User: The target is a WYL domain-containing protein from Acinetobacter.

Target sequence: MTIQDRKQITFQYNSKLRTVQPYKLIHHHGSWYLAAVRNDQLQLRAYRLSRIGKDCQIQYHLGQFEPDIEILKQLKNEESIWFGKEKKEIVLSVQHQAAEHFEQRQLFPEQQIMKKNDDGSLIISSRIVHQDQIKSLIRFWIPHVKVISPIELQQSVESDLKSYLEI

Starting minibinder: QMTIEELIEKYPKASAVFLKEGYSPEEFKEFVSYDKNGKIRFSIIGKILLAIYFDEFEEFLKENQ

Here is the predicted structure of the unmutated complex.
């Protein structure tokens, strides 16, 4: 495997100046993203191209860098823009009305069925990176899916519903 | 301005980058333009590809900068 030096780029992003080591362009759900490492951090991030300032500049003179092989390996195996972040376990209840759907396919990230109750309901687990991703999945299955753990996530979902209903 | 056949023939390394990223060599023109002085300008996507694949674009830049 031949690894070639690359150039850093500098751009405005959310009104802040960023210098990054670019790794990959990703097209995700109709939007373009740049997978890159910030020069002052060693963590891969996704930057939405539509929010990169028009004055994006290549650092020709002193901006050379050698890509990190472990980051390249990570990007080869990643399917999302949530790169390498620590996964958290979420435990959910599934009422009998929806249980068949969860038994027939994996609907939540890394879904496992932990228990089948006598009333036909399920206890399942999921492993996620971002709470926002799981909240949209939970909302799709309301009222048949609730979060058992962590309780803060269920409280957040309930707060959103109360706000929507203006109560 | 070069034809697409001339671009592929003269800069095969740079042209191959667009195939890796799912673009045809014909789309190369969509990522570059020329200002009133004849200097090459890159779109944001073009700048990112140039930064990632700098070695592949080096000959192109030396001759067209």
């Amino acid at each position: 495997m031949t690894i070639q030096d690359r150039k850093q780029i500098t751009f405005q992003y959310n009104s802040k100046l960023r210098t990054v080591q670019p790794y990959k362009l990703i097209h995700h759900h109709g939007s373009w993203y740049l997978a890159a490492v910030r020069n002052d951090q060693l963590q891969l991030r996704a930057y939405r191209l539509s929010r990169i300032g028009k004055d994006c500049q290549i650092q020709y003179h002193l901006g050379q860098f050698e890509p990190d092989i472990e980051i390249l390996k990570q990007l080869k195996n990643e399917e999302s823009i949530w790169f390498g972040k620590e996964k958290k376990e979420i435990v959910l209840s599934v009422q009998h009305q929806a249980a068949e759907h969860f038994e027939q396919r994996q609907l939540f990230p890394e879904q496992q069925i932990m228990k089948k109750n006598d009333d036909g309901s399920l206890i399942i687990s999921s492993r996620i990176v971002h709470q926002d991703q799981i909240k949209s999945l939970i909302r799709f299955w309301i009222p048949h899916v609730k979060v058992i753990s962590p309780i803060e996530l269920q409280q957040s979902v309930e707060s959103d519903l109360k706000s929507y209903l203006e109560i | 301005q070069m034809t697409i056949e001339e671009l592929i023939e003269k800069y095969p390394k740079a042209s191959a980058v667009f195939l890796k990223e799912g673009y045809s060599p014909e789309e190369f023109k969509e990522f570059v333009s020329y200002d009133k002085n004849g200097k090459i300008r890159f779109s944001i996507i073009g700048k990112i590809l140039l930064a990632i694949y700098f070695d592949e674009f080096e000959e192109f830049l030396k001759e067209n900068q």

Advisor: All structures and binding effects here are inferred by computation, not measured.

User: The first variant has I48->V and F54->E. Binder I48 rests on target L25, L34 and L49, and loop residue F54 on target K7 and Y60. What happens?

Advisor: Predicted binding is weaker, with no reliable pose. Trimming one hydrophobic side chain and charging another may cost packing. The starting design remains the parent.

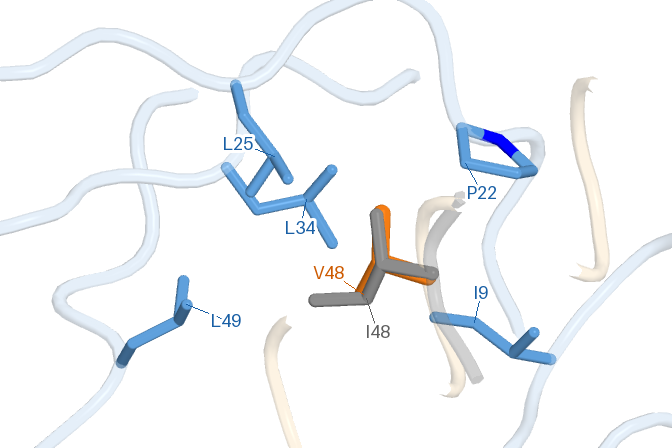
I48->V near target L25, L34 and L49, with the old side chain gray, the new orange and target residues blue. Only one of the repeated predictions is pictured each time, with dashes for its possible hydrogen bonds; the text goes by what most predictions agree on, which may be fewer bonds.

User: What about I44->L and K47->H in helix 4? I44 touches target I52; K47 touches target I58 and hydrogen-bonds to the backbone of target C56.

Advisor: The pair is expected to hurt. The pose is uncertain, but histidine may be too short for that bond.

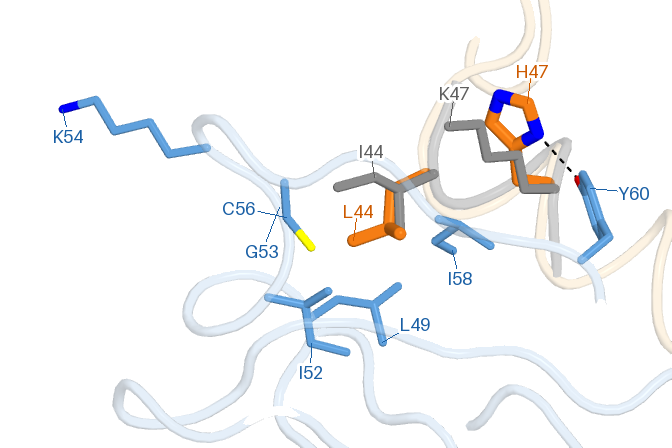
I44->L and K47->H near target I52, C56 and I58.

User: And I48->V with F54->I, revisiting the contacts around target L25 and Y60?

Advisor: Predicted binding is about unchanged, and the parent stays. V48 keeps target L25 and L34 but loses L49; I54 keeps only target K7. This implicates glutamate in the first variant, perhaps because position 54 prefers nonpolar packing.

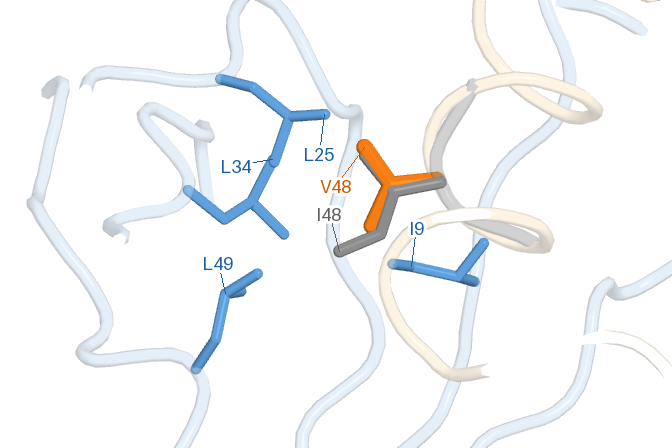
I48->V near target L25, L34 and L49.

User: Next come A51->R and E56->P. A51, in helix 4, forms a backbone hydrogen bond with target K7; loop residue E56 grazes target Q4.

Advisor: The calculation disfavors them and finds no dependable pose. Arginine may crowd a close approach, or proline may strain the loop.

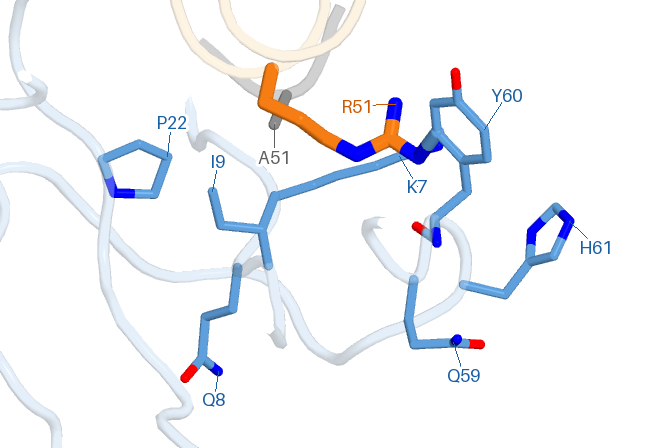
A51->R near target K7, I9 and Y60.

User: How about K47->R and I52->V in helix 4? K47 meets target C56 and I58, and binder I52 meets target R6 and P22.

Advisor: The predicted effect is negative, and placement is unclear. Both mutations preserve chemical character, so shape may matter.

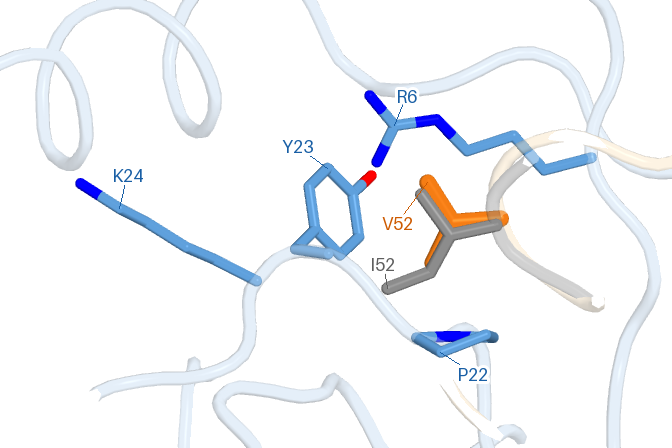
I52->V near target R6 and P22.

User: Suppose I52->Y enlarges that contact with target R6 and P22, while D55->E changes the loop residue against target Q4?

Advisor: Predicted binding is much weaker, without a settled pose. Tyrosine may not fit, though glutamate could contribute.

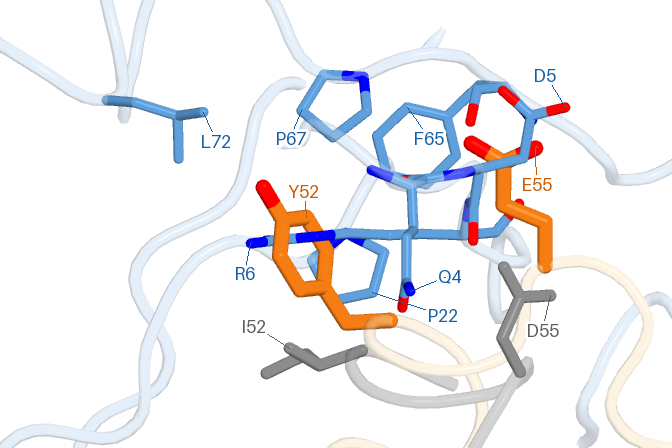
I52->Y and D55->E overlaid on the parent's pose, near target Q4, R6 and P22.

User: What of E21->R, Y23->L and F54->L? E21, in helix 2, has no steady contact. Binder loop residue Y23 touches target W32, and F54 touches target K7 and Y60.

Advisor: They are expected to hurt greatly. No clear pose emerges; losing two aromatic rings plausibly removes useful packing.

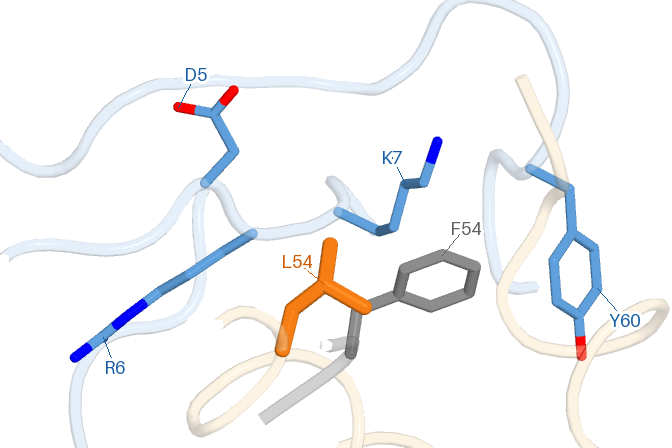
F54->L overlaid on the parent's pose, near target K7 and Y60.

User: And L49->I with I52->A? Binder L49, in helix 4, leans on target L25, and binder I52 on target R6 and P22.

Advisor: This variant is strongly disfavored by the calculation. Its contacts are uncertain, but alanine probably leaves a gap, and isoleucine's branching may suit the helix less.

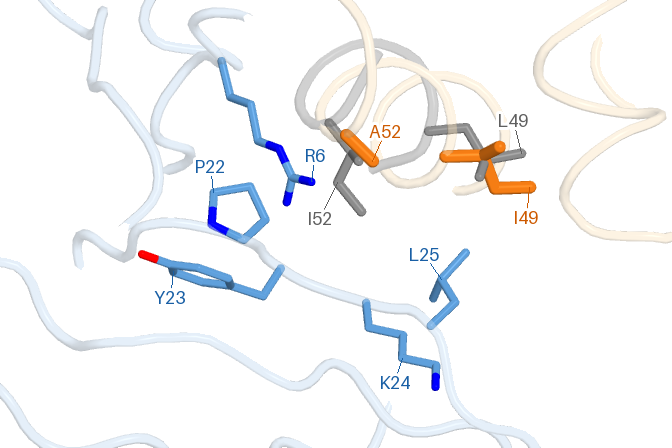
L49->I and I52->A overlaid on the parent's pose, near target R6, P22 and L25.

User: What do K47->P and D55->M do? They replace residues contacting target C56 and I58, and target Q4, respectively.

Advisor: The predicted effect is strongly negative, with no trustworthy pose. Proline lacks a backbone amide hydrogen and likely disrupts helix 4.

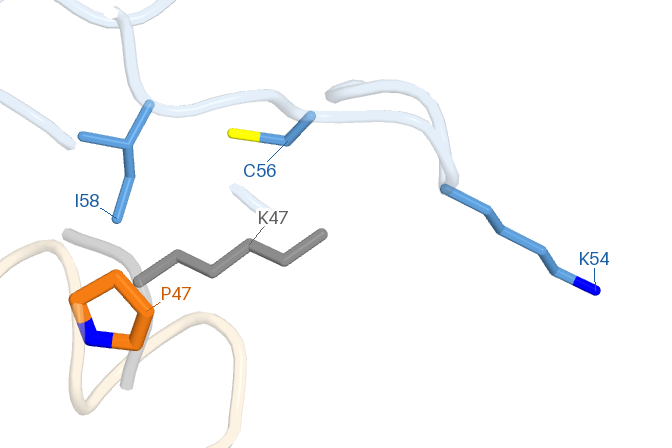
K47->P overlaid on the parent's pose, near target C56 and I58.

User: Consider I52->V, beside target R6 and P22, with F54->Q, beside target K7 and Y60.

Advisor: Predicted binding is weaker. The arrangement is unresolved, but both mutations reduce hydrophobic surface, a possible cause.

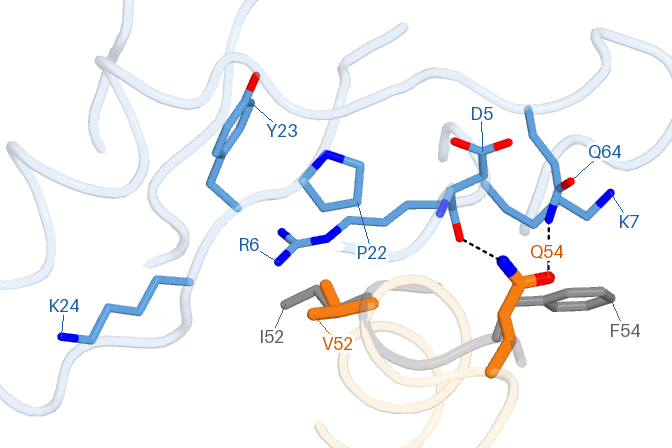
I52->V and F54->Q near target R6, K7 and P22.

User: What about L50->W and A51->Y in helix 4, where L50 touches target I58 and A51 bonds to target K7?

Advisor: The calculation heavily disfavors the pair. No convincing pose forms, perhaps because the large rings keep the helix from seating.

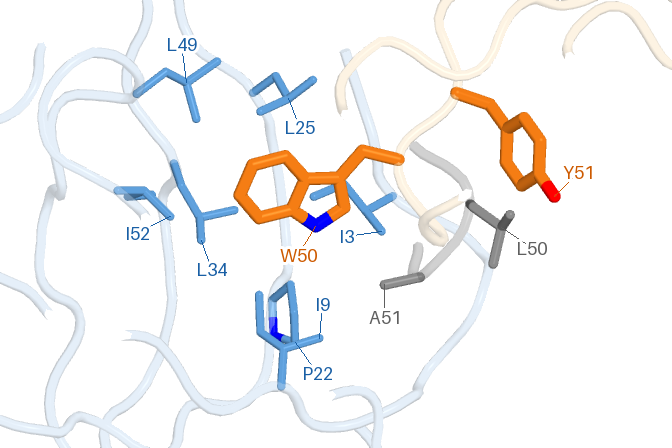
L50->W and A51->Y near target I9, L25 and L34.

User: Next are D55->N and F57->P. D55 touches target Q4; F57, starting helix 5, has no steady contact.

Advisor: These are expected to help, and the variant becomes the parent. N55 makes a backbone hydrogen bond with target Q64, and P57 rests on target K7 and Y60. Binder Y23 gains a hydrogen bond to target L25's backbone, and binder E27 one to target H27. The bonds from K47 to target C56 and A51 to target K7 disappear, as does L50's packing on target I58. Proline often suits a helix start and may reseat the binder, though neither mutation is isolated.

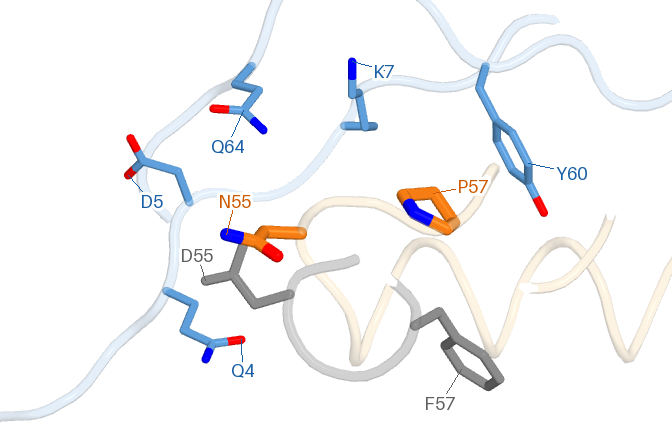
D55->N and F57->P near target K7, Y60 and Q64.

User: On this parent, what about E30->K and L50->D? E30, in helix 3, hydrogen-bonds to target W32; L50 brushes target Y60.

Advisor: Predicted binding is far weaker, with no reliable placement. Lysine cannot accept tryptophan's hydrogen bond, and aspartate may destabilize helix 4.

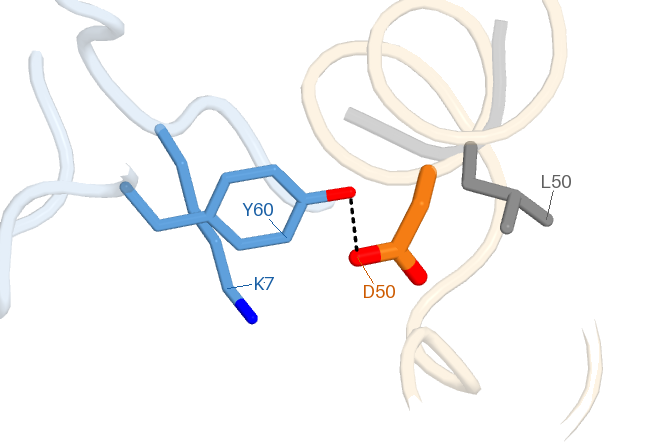
L50->D near target K7 and Y60.

User: And Y23->N with E58->F? Binder Y23 engages target L25 and W32. E58, in helix 5, forms a salt bridge with target K7 and touches Y60.

Advisor: They are expected to hurt badly. The pose is uncertain, but losing either the tyrosine ring or the charge pair could explain it.

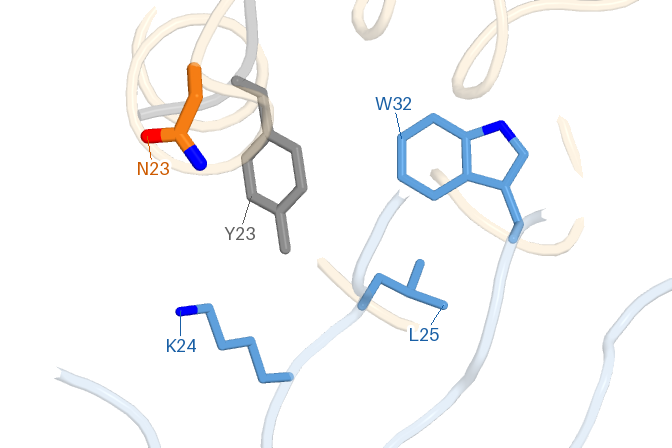
Y23->N overlaid on the parent's pose, near target L25 and W32.

User: How do I44->A, I48->M and I52->W fare? I44 touches target I58, and I48 sits among target I9, L25, L34, L49 and I58. Binder I52 meets target P22, Y23 and K24, with a backbone hydrogen bond to R6.

Advisor: The predicted effect is sharply negative. The pose shifts: A44 loses contact, M48 leaves target L34 and L49, and W52 spreads onto target I9, L25 and L34. Binder E21 gains a salt bridge with target R6, but E27 and K47 lose their bonds to the target. Tryptophan may displace the helix, so new contacts need not mean a better fit.

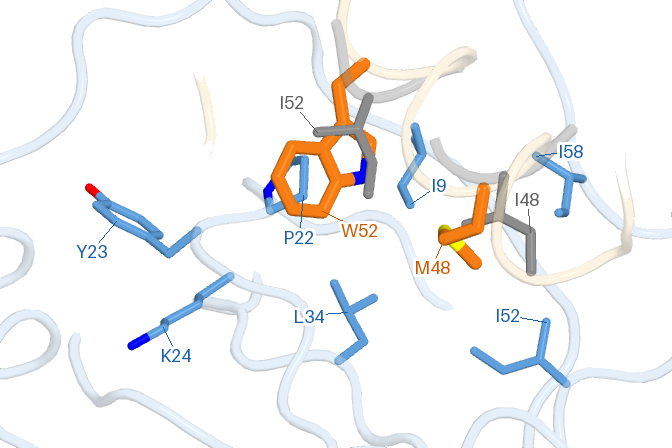
I52->W and I48->M near target I9, P22 and L34, with the parent overlaid on the new pose.

User: What about Y23->R and I45->V? Binder Y23 lies against target L25 and W32; I45, in helix 4, against target W32 and L49.

Advisor: The calculation strongly disfavors this, leaving no clear pose. Flexible, charged arginine may replace the ring poorly on that nonpolar surface.

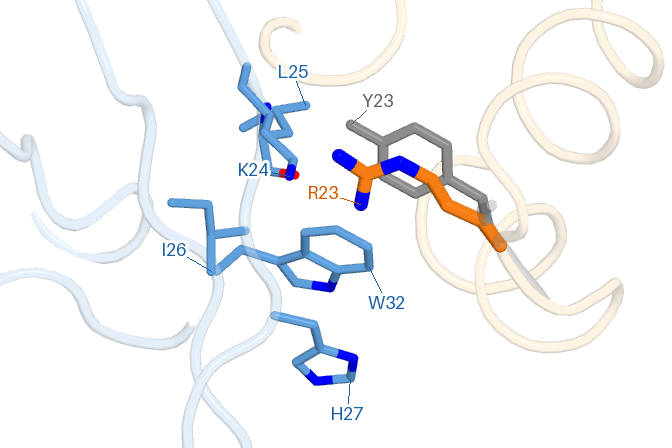
Y23->R overlaid on the parent's pose, near target L25 and W32.

User: And E9->K, E27->H and I45->V? E9, in helix 1, has no steady contact. E27, in helix 3, bonds to target H27 and touches W32; I45 touches target W32 and L49.

Advisor: Predicted binding is stronger, making this the parent. Binder H27 lies against target H27 and W32, V45 keeps isoleucine's partners, and K9 remains unengaged. Ring packing may help, though the credit cannot be assigned. Valine's presence here suggests arginine was the previous variant's main problem.

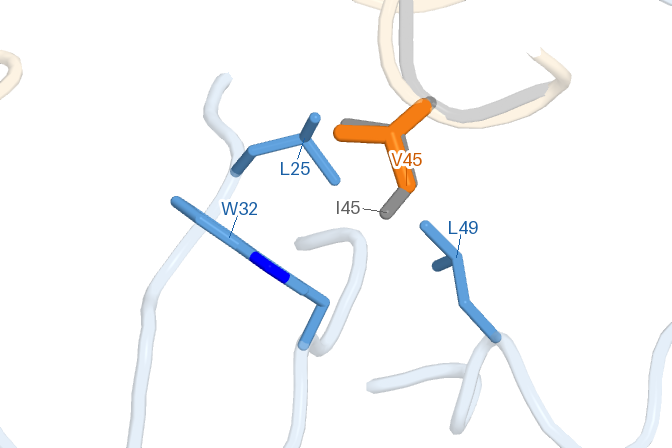
I45->V near target L25, W32 and L49.

User: What about L49->F and N55->S? Binder L49 touches target L25, while N55 only skims target Q4, D5, K7 and Q64.

Advisor: The predicted effect is positive, and both are kept. F49 stays on target L25, which binder I52 now also reaches. S55 hydrogen-bonds to target Q4 and has a backbone bond with Q64. Broader packing, a better polar fit or both may be responsible.

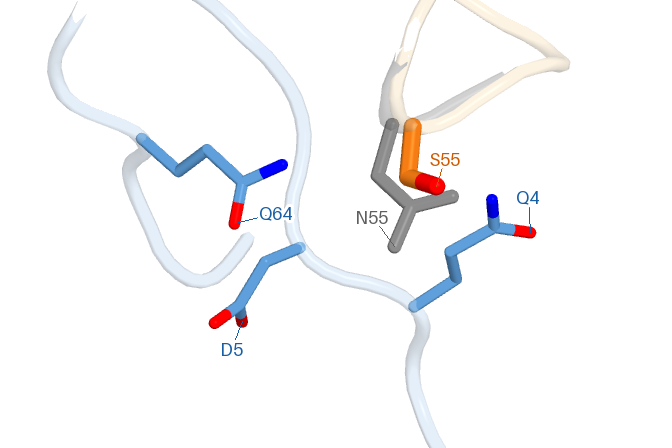
N55->S near target Q4, D5 and Q64.

User: Which design is best overall?

Advisor: That variant, whose predicted binding is much stronger than the start's, with a confident interface. It carries E9->K, E27->H, I45->V, L49->F, D55->S and F57->P.

Its sequence: QMTIEELIKKYPKASAVFLKEGYSPEHFKEFVSYDKNGKIRFSIVGKIFLAIYFSEPEEFLKENQ

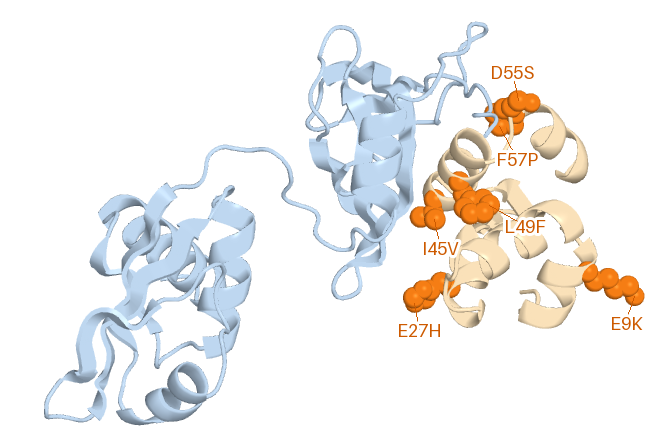
The final complex, with the target pale blue, the binder pale orange and changed side chains as orange spheres.

User: What does this target want from a binder?

Advisor: The predictions favor a hydrophobic helix face, binder I44, V45, I48, F49 and I52, covering the patch around target L25, L34, L49 and I58. Branched aliphatic side chains suit 48 and 52, and every variant replacing binder I52 fares worse, though always alongside other mutations.

On one flank, they favor rings at binder 23 and 27 and a hydrogen-bond acceptor at 30, around target W32. On the other, they favor a small polar residue at 55 near target Q4, with proline at 57 and an acid at 58 against target K7 and Y60.

With the same caution about combined mutations, they disfavor bulk at binder 51 or 52, proline within helix 4, acids at 50 or 54, and losing the tyrosine at 23.